# Designing a minibinder for an archaeal B12 binding domain protein

The target is a B12 binding domain protein from Archaea.

Target sequence: MTSVLLIYPYFNNPHNRSSFRFPPLGLGYIAASLRNAGYDVDILDCTFMKREEALKKAKLAGADVVGIYSIVTMRNDSILFARHLRDSCGLLIAGGPLPSCDPVSFVNDFDVVVKGEGEHAMLELLGAYESGNDLQSVQGIVYRKRDNDRAKFSQNHAY

Starting binder: MLEEVEEIGKKYGLKFTDEEKEEIWQAYLYMKRLLPSVKTFEDFIKWLEEFFPSVVEYFKENR

Here is the predicted structure of the unmutated complex.
């Protein structure tokens, strides 16, 4: 059973609660949809964790697939997780509003950016990953193609 | 809605302002439409405990 860890890399001081941000329910919906499809899925909610604790927990999870949510204020933390986890999972995915609007800035640190409607793209992407199929048929993603001795970026036109 | 939010809130040790009660109820209604496994407000709180424990932790502290 393919394991999936979805990371919400939002950090908030538990003693300063005036800035608490309600998490993106859509990320939870994706998690539940993937579970319904038969995947072993968890979310790592980093909000009241220290960064070092969250990074350690994410790596210890040993997930086959890691998805990392990002918005403008979380860019640096999402990339921190990507770099920490890059060699410990089989597929590293960026998602959320920022990767959707600026996917090229993420594909150097991630294997794939899932744009827009993430549920369907995630299901197709995980299916292709498990089957060993290429990503050309998966709609709604941006990914780096291997070409000669350099990575290239490719976007499927469905987004 | 208010009575169920208050009843389940007491069961889980949660405190809500009036605005927060409305906000969490709307979040519950949203997820109920999307997820067959979320049929009651308590189901939604359990779902939050699993996927976004910070939300439950935020409401457990005195406010």

All structures and effects on binding here are computed predictions, presumably reasonable guesses, and none has been measured.

## 1. Ala27Gly and Ser54Tyr

Binder Ala27 rests against target Phe22. Ser54, in the binder's fourth helix, hydrogen bonds to target Asp45 and Thr47 and touches Phe48.

Predicted binding after these edits is far worse than that of the parent sequence, the best design so far. The pose shifts, and Gly27 only grazes target Leu25. Tyr54 lies against target Asp45, Phe48 and Met49 without the hydrogen bonds, probably because its hydroxyl sits too far out.

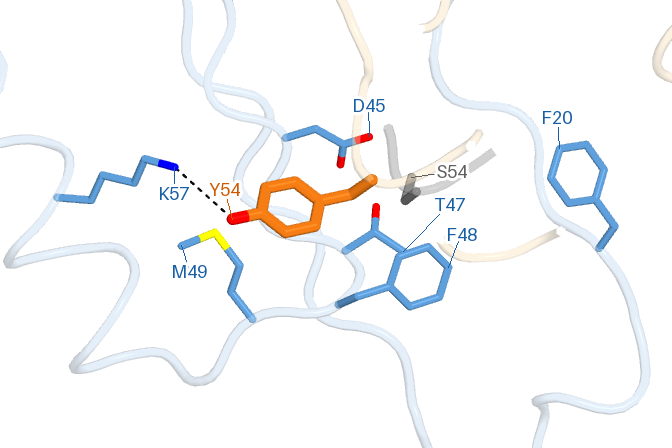
Ser54Tyr near target Asp45, Thr47 and Phe48, with the old side chain gray, the new one orange and target residues blue. Dashes in these pictures mark polar contacts in a single prediction; the text counts only contacts that most of the models share.

## 2. Glu23Ile, Ala27Ser, Trp47Gln and Pro53Arg

Binder Glu23 grazes target Phe22, which Ala27 also touches. Trp47 covers target Leu25 and Gly28, and Pro53 meets target Asp45.

These edits yield a binder predicted to grip much less firmly than the parent sequence. No reliable pose emerges. Losing the broad tryptophan ring may matter, but the four edits cannot be separated.

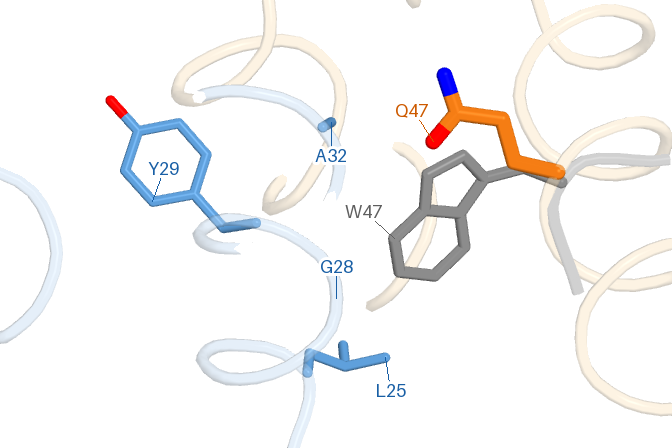
Trp47Gln, overlaid on the parent pose, near target Leu25 and Gly28.

## 3. Leu35Phe and Tyr58Thr

Binder Leu35, in a loop, contacts target Tyr29 and Ala32. Tyr58 lies against target Arg17, Phe20 and Phe48.

Modelled binding trails that of the parent sequence by a wide margin, and the binder's placement is uncertain. Threonine is plausibly too short to span the surface that tyrosine covers.

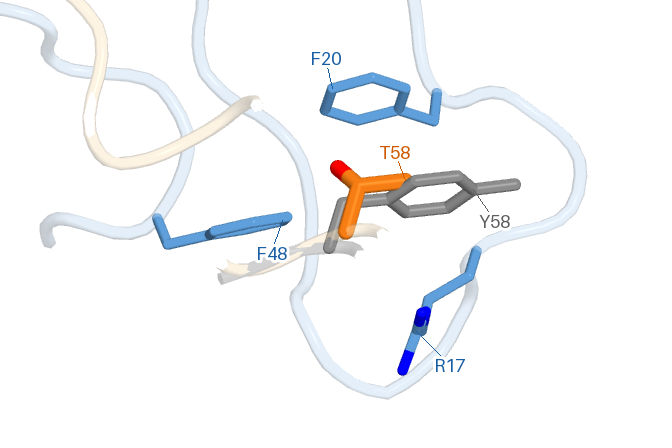
Tyr58Thr, overlaid on the parent pose, near target Arg17, Phe20 and Phe48.

## 4. Trp47Phe and Phe59Trp

Binder Trp47, in the third helix, covers target Leu25 and Gly28. Phe59, in the fourth, has no steady contact with the target.

This mutant is expected to bind more tightly and becomes the parent sequence. In a shifted pose, Phe47 keeps only target Gly28, while Trp59 reaches target Phe20, Phe22 and Pro23 and hydrogen bonds to the Arg21 backbone. Tryptophan's ring NH, which phenylalanine lacks, suggests a reason, although neither edit is tested alone here.

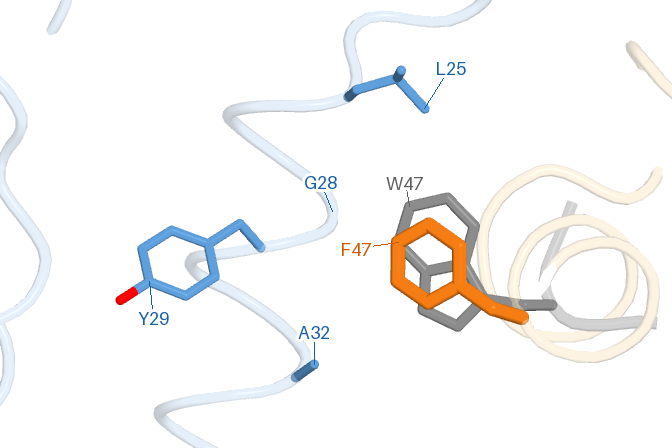
Trp47Phe near target Leu25 and Gly28.

## 5. Phe16Leu and Phe51Met

Binder Phe16 touches target Phe20, and Phe51 lies against target Ala31, Ala32, Arg35 and Ile43.

The mutant is predicted to bind far worse than the parent sequence. Leu16 keeps its contact, but Met51 misses target Ile43, and binder Trp59 loses target Phe22 and Pro23. The cost may therefore lie partly away from the edited sites.

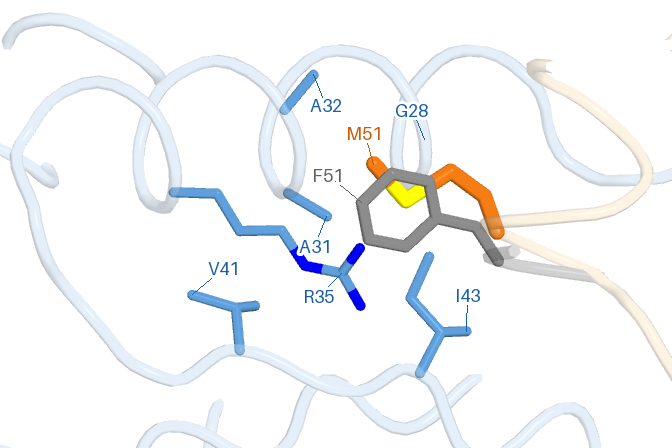
Phe51Met near target Ala31, Ala32, Arg35 and Ile43.

## 6. Leu35Asp, Phe51Asn, Glu61Trp and Arg63Pro

Binder Leu35 contacts target Tyr29 and Ala32, while Phe51 covers target Ala31, Ala32, Arg35 and Ile43. Glu61 and Arg63, in the binder's tail, make no lasting contact.

Computed engagement improves, and all four edits enter the parent sequence. The pose shifts. Asp35 only brushes target Ala32, but Asn51 hydrogen bonds to target Arg35 and still touches Ile43. Trp61 lies along target Pro14, His15 and Asn16, and Trp61 and Pro63 form backbone hydrogen bonds with target Arg21 and Arg17, respectively. Target Arg21 also gains a salt bridge to binder Glu20 and a backbone hydrogen bond with binder Lys15. Anchoring this target loop probably helps, though the credit belongs to the edits as a set.

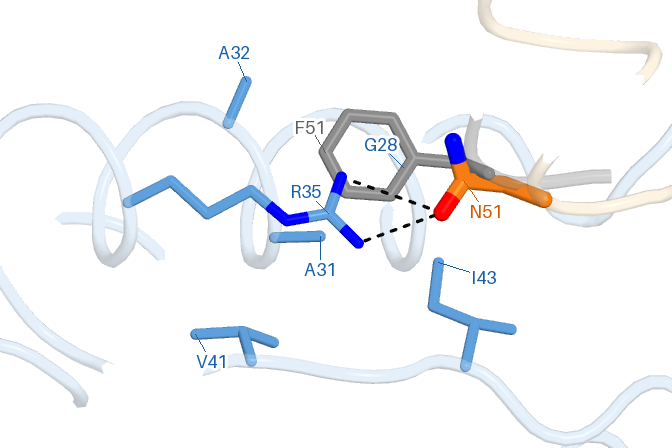
Phe51Asn near target Ala31, Arg35 and Ile43.

## 7. Glu20Arg, Glu23Lys, Phe44Val and Phe52Trp

Binder Glu20 pairs with target Arg21 and, like Glu23, touches Phe22. Phe44 grazes target Leu25. Phe52 nestles among target Pro23, Pro24, Leu27, Gly28 and Ile43.

Predicted binding is far worse than that of the parent sequence, with no dependable pose. Arg20 would put like charges together, and Trp52 may be too bulky for its pocket.

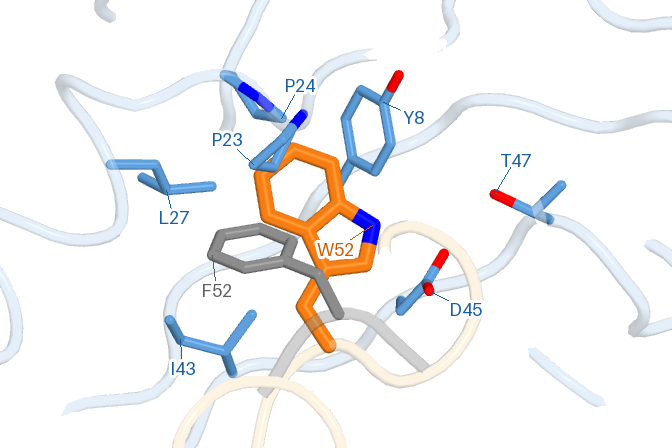
Phe52Trp, overlaid on the parent pose, near target Pro23, Pro24, Leu27 and Ile43.

## 8. Asn51Met and Trp59His

Binder Asn51 hydrogen bonds to target Arg35 and touches Ile43. Trp59 bonds to the target's Arg21 backbone and covers Phe22 and Pro23.

The pair yields a much weaker predicted grip than the parent sequence has. Met51 touches target Arg35, Asp42 and Ile43 without a hydrogen bond. His59 has no steady contact, and binder Lys15 and Glu20 lose their bonds to target Arg21. Histidine also has a ring NH but apparently lacks the reach.

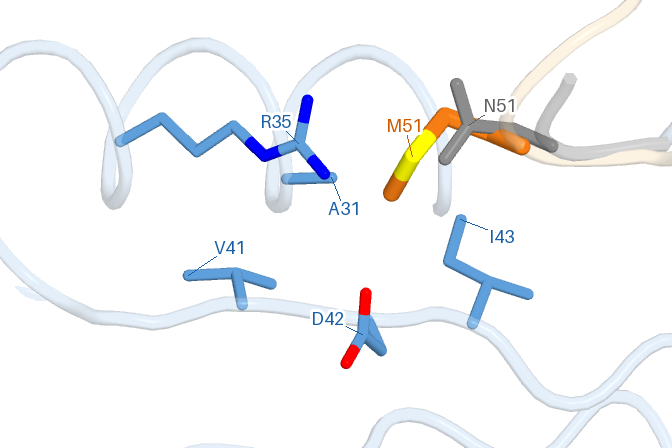
Asn51Met near target Arg35, Asp42 and Ile43.

## 9. Tyr30Ala, Asn51Asp, Phe52Asn and Val55Thr

Binder Tyr30 touches target Tyr29 and hydrogen bonds to Glu119. Asn51 bonds to target Arg35, Phe52 fills its pocket, and Val55 meets target Phe22 and Pro23.

Modelled binding falls far behind that of the parent sequence, and no trustworthy pose is found. Asp51 could in principle pair with arginine, but the other edits strip nonpolar surface, which probably outweighs any benefit.

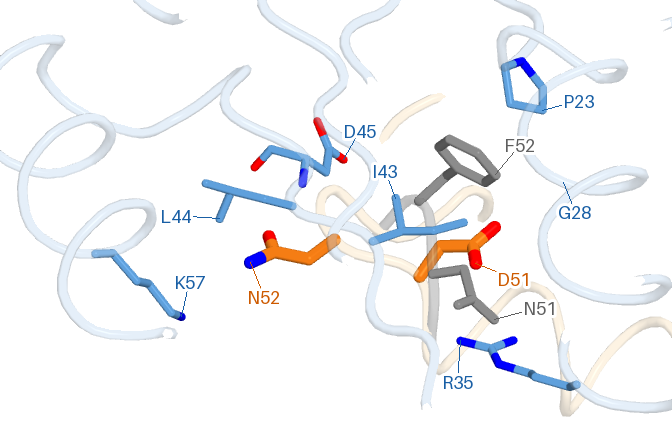
Phe52Asn and Asn51Asp, overlaid on the parent pose, near target Pro23, Gly28, Arg35 and Ile43.

## 10. Glu20Arg, Phe47Glu, Phe52Val and Glu57Ser

Binder Glu20 pairs with target Arg21, Phe47 covers target Gly28, Phe52 occupies its pocket, and Glu57 touches target Phe48.

This mutant is expected to bind much less tightly than the parent sequence, and its position is unresolved. Reversing a paired charge and removing two aromatic rings are all plausible causes.

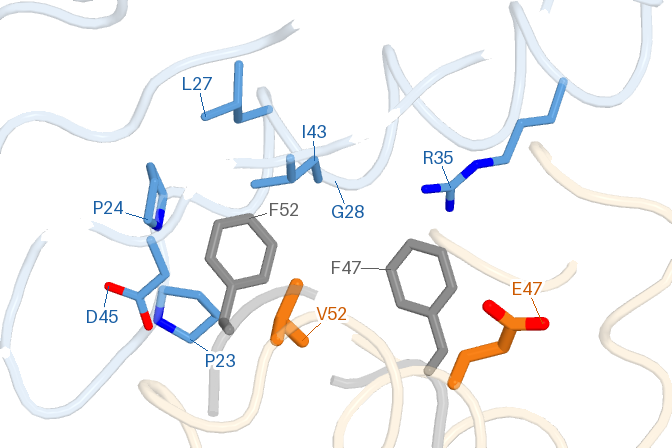
Phe52Val and Phe47Glu, overlaid on the parent pose, near target Pro23, Leu27, Gly28 and Ile43.

## 11. Glu23Leu, Phe52Met, Trp59Glu and Trp61Leu

Binder Glu23 touches target Phe22, and Phe52 sits in its pocket. Trp59 and Trp61 hold the target loop between Pro14 and Pro23.

The mutant is predicted to bind far worse than the parent sequence. Leu23 keeps its contact, but Met52 loses target Pro24, Leu27 and Gly28 while gaining Leu25. Glu59 only skims target Arg21, and Leu61 moves to target Asn12 and Phe48. The loop seems poorly held without the two large rings.

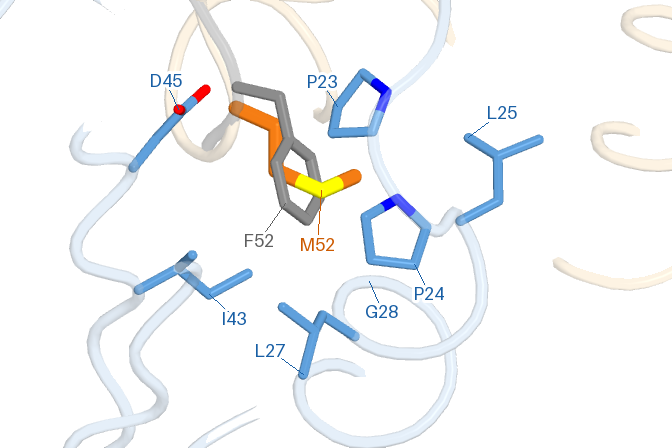
Phe52Met near target Pro23, Leu25, Leu27 and Ile43.

## 12. Phe47Trp

Binder Phe47 lies over Gly28 in a target helix.

Computed engagement is improved, and this mutant becomes the parent sequence. Trp47 still contacts only target Gly28, while binder Tyr30 gains packing against target Glu119 and binder Leu34 against target Ala32. Glycine leaves a flat patch, and the broader ring may seat the binder better on it. Since this edit reverses Trp47Phe, the gain in mutant 4 more likely came from Trp59, although the surroundings have since changed.

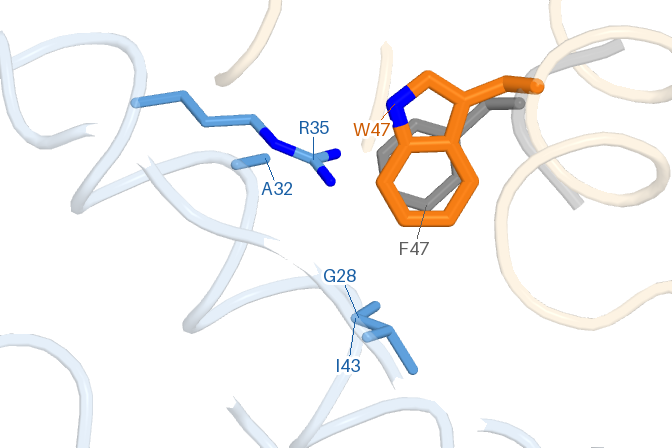
Phe47Trp near target Gly28 and Ala32.

## 13. Phe16Gln, Asp35Asn, Trp47His and Val55Leu

Binder Phe16 and Asp35 lightly touch target Arg21 and Ala32, respectively. Trp47 covers target Gly28, and Val55 meets target Phe22 and Pro23.

Predicted binding is far worse than that of the parent sequence, with no convincing pose. His47 may cover too little surface, or Leu55 may crowd the target loop.

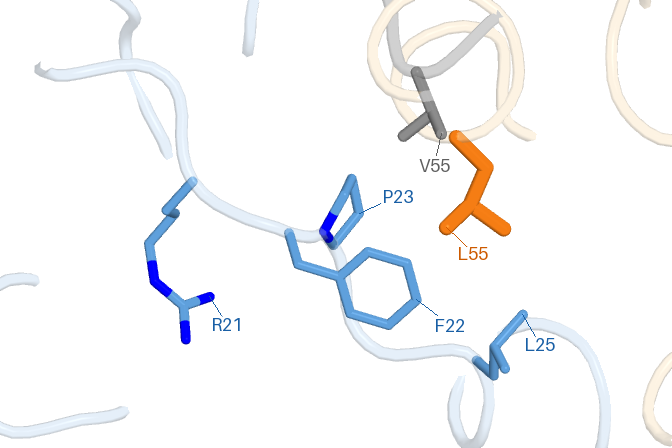
Val55Leu, overlaid on the parent pose, near target Phe22 and Pro23.

## 14. Glu20Val, Tyr30Trp, Trp47Thr and Asn51Tyr

Binder Glu20 pairs with target Arg21, and Tyr30 and Asn51 hydrogen bond to target Glu119 and Arg35, respectively. Trp47 covers target Gly28.

These edits yield a binder expected to grip far less firmly than the parent sequence. Trp30 preserves its hydrogen bond, but Val20 loses contact and Thr47 merely grazes target Arg35. Tyr51 lies against target Ala31, Arg35 and Ile43 without bonding. The lost polar links and ring at position 47 probably all contribute.

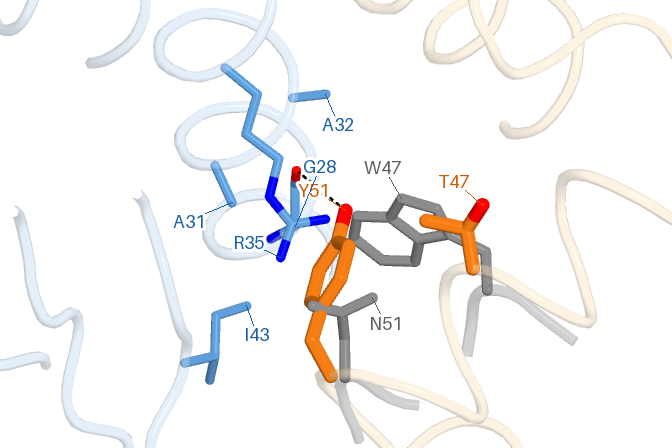
Asn51Tyr and Trp47Thr near target Gly28, Ala31, Arg35 and Ile43.

## 15. Glu23Val

Glu23, in the binder's second helix, rests against target Phe22.

Modelled binding trails that of the parent sequence. Val23 keeps the contact, while binder Trp61 loses target Asn16 and binder Pro63 loses its packing on target Arg21. The local contacts do not explain this, although valine generally suits helices less well than glutamate.

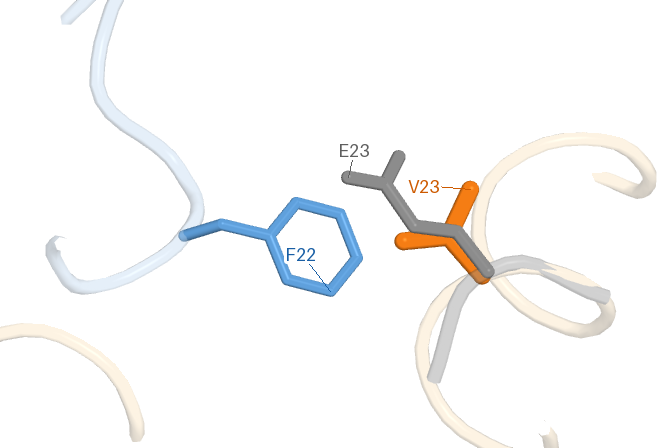
Glu23Val beside target Phe22.

## 16. Phe16Tyr and Asn51Phe

Binder Phe16 brushes target Arg21, while Asn51 hydrogen bonds to target Arg35 and touches Ile43.

This mutant is predicted to bind much less tightly than the parent sequence. Tyr16 has no steady contact, and binder Lys15 loses its bond to target Arg21. Phe51 covers target Ala31, Arg35 and Ile43, and binder Glu50 gains a salt bridge to target Arg35. Neither seems to compensate for the lost hydrogen bonds.

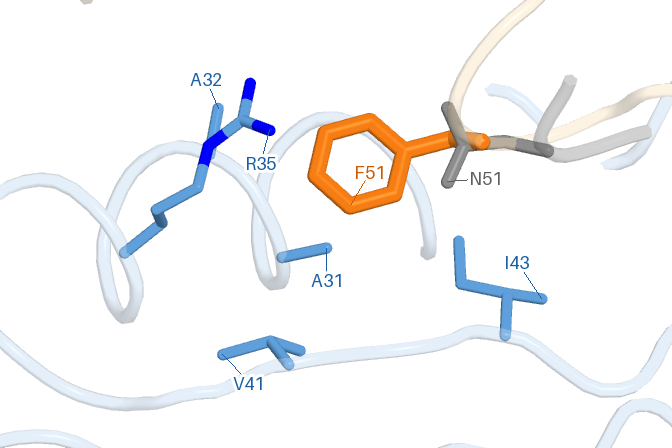
Asn51Phe near target Ala31, Arg35 and Ile43.

## 17. Ala27Gly, Leu34Met, Asn51Tyr and Pro53Ile

Binder Ala27 touches target Leu25, and Leu34 meets target Tyr29 and Ala32. Asn51 bonds to target Arg35, and Pro53 rests on target Asp45.

The mutant is expected to bind far worse than the parent sequence, and no reliable pose emerges. Glycine may loosen the binder's second helix, and removing proline may disturb the start of its fourth.

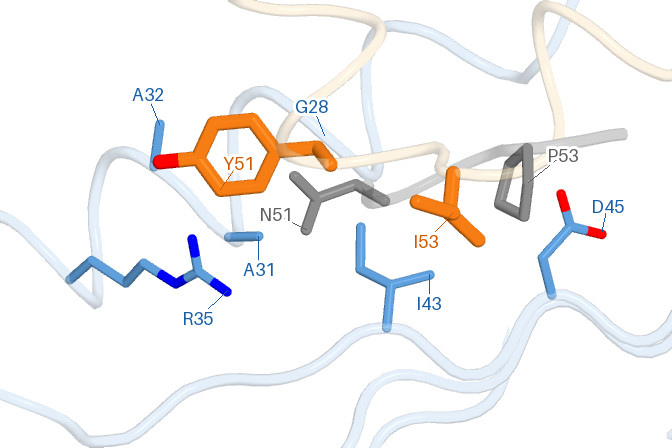
Asn51Tyr and Pro53Ile, overlaid on the parent pose, near target Arg35, Ile43 and Asp45.

## The final design

Mutant 12 is the best overall, with a confidently modelled interface and far better predicted binding than the start. It carries Leu35Asp, Phe51Asn, Phe59Trp, Glu61Trp and Arg63Pro, with Trp47 restored.

Final sequence: MLEEVEEIGKKYGLKFTDEEKEEIWQAYLYMKRLDPSVKTFEDFIKWLEENFPSVVEYWKWNP

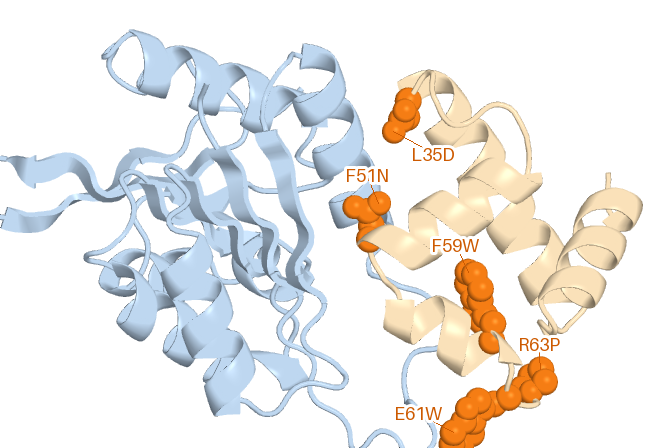
The final complex, with the target pale blue, the binder pale orange and side chains that differ from the start as orange spheres.

## What this target wants

The predictions favor aromatic rings at several binder positions: Phe52 in the pocket around target Pro23, Leu27 and Ile43, Trp47 over target Gly28, Tyr58 against target Phe48, and Trp59 and Trp61 along the target loop from His15 to Phe22. Binder Ala27, Met31, Leu34 and Val55 supply smaller nonpolar contacts.

They also favor well-placed polar partners: binder Glu20 for target Arg21, Tyr30 for target Glu119, Asn51 for target Arg35, and the small Ser54 for target Asp45 and Thr47. The binder's tail adds backbone hydrogen bonds to target Arg17 and Arg21.

The predictions argue against shrinking the aromatic anchors, replacing Phe52, putting positive charge at binder position 20, or exchanging Asn51 or Ser54 for bulky residues. Most of these lessons are inferred from combined edits. Only the preferences for tryptophan over phenylalanine at binder position 47 and glutamate over valine at position 23 rest on single edits.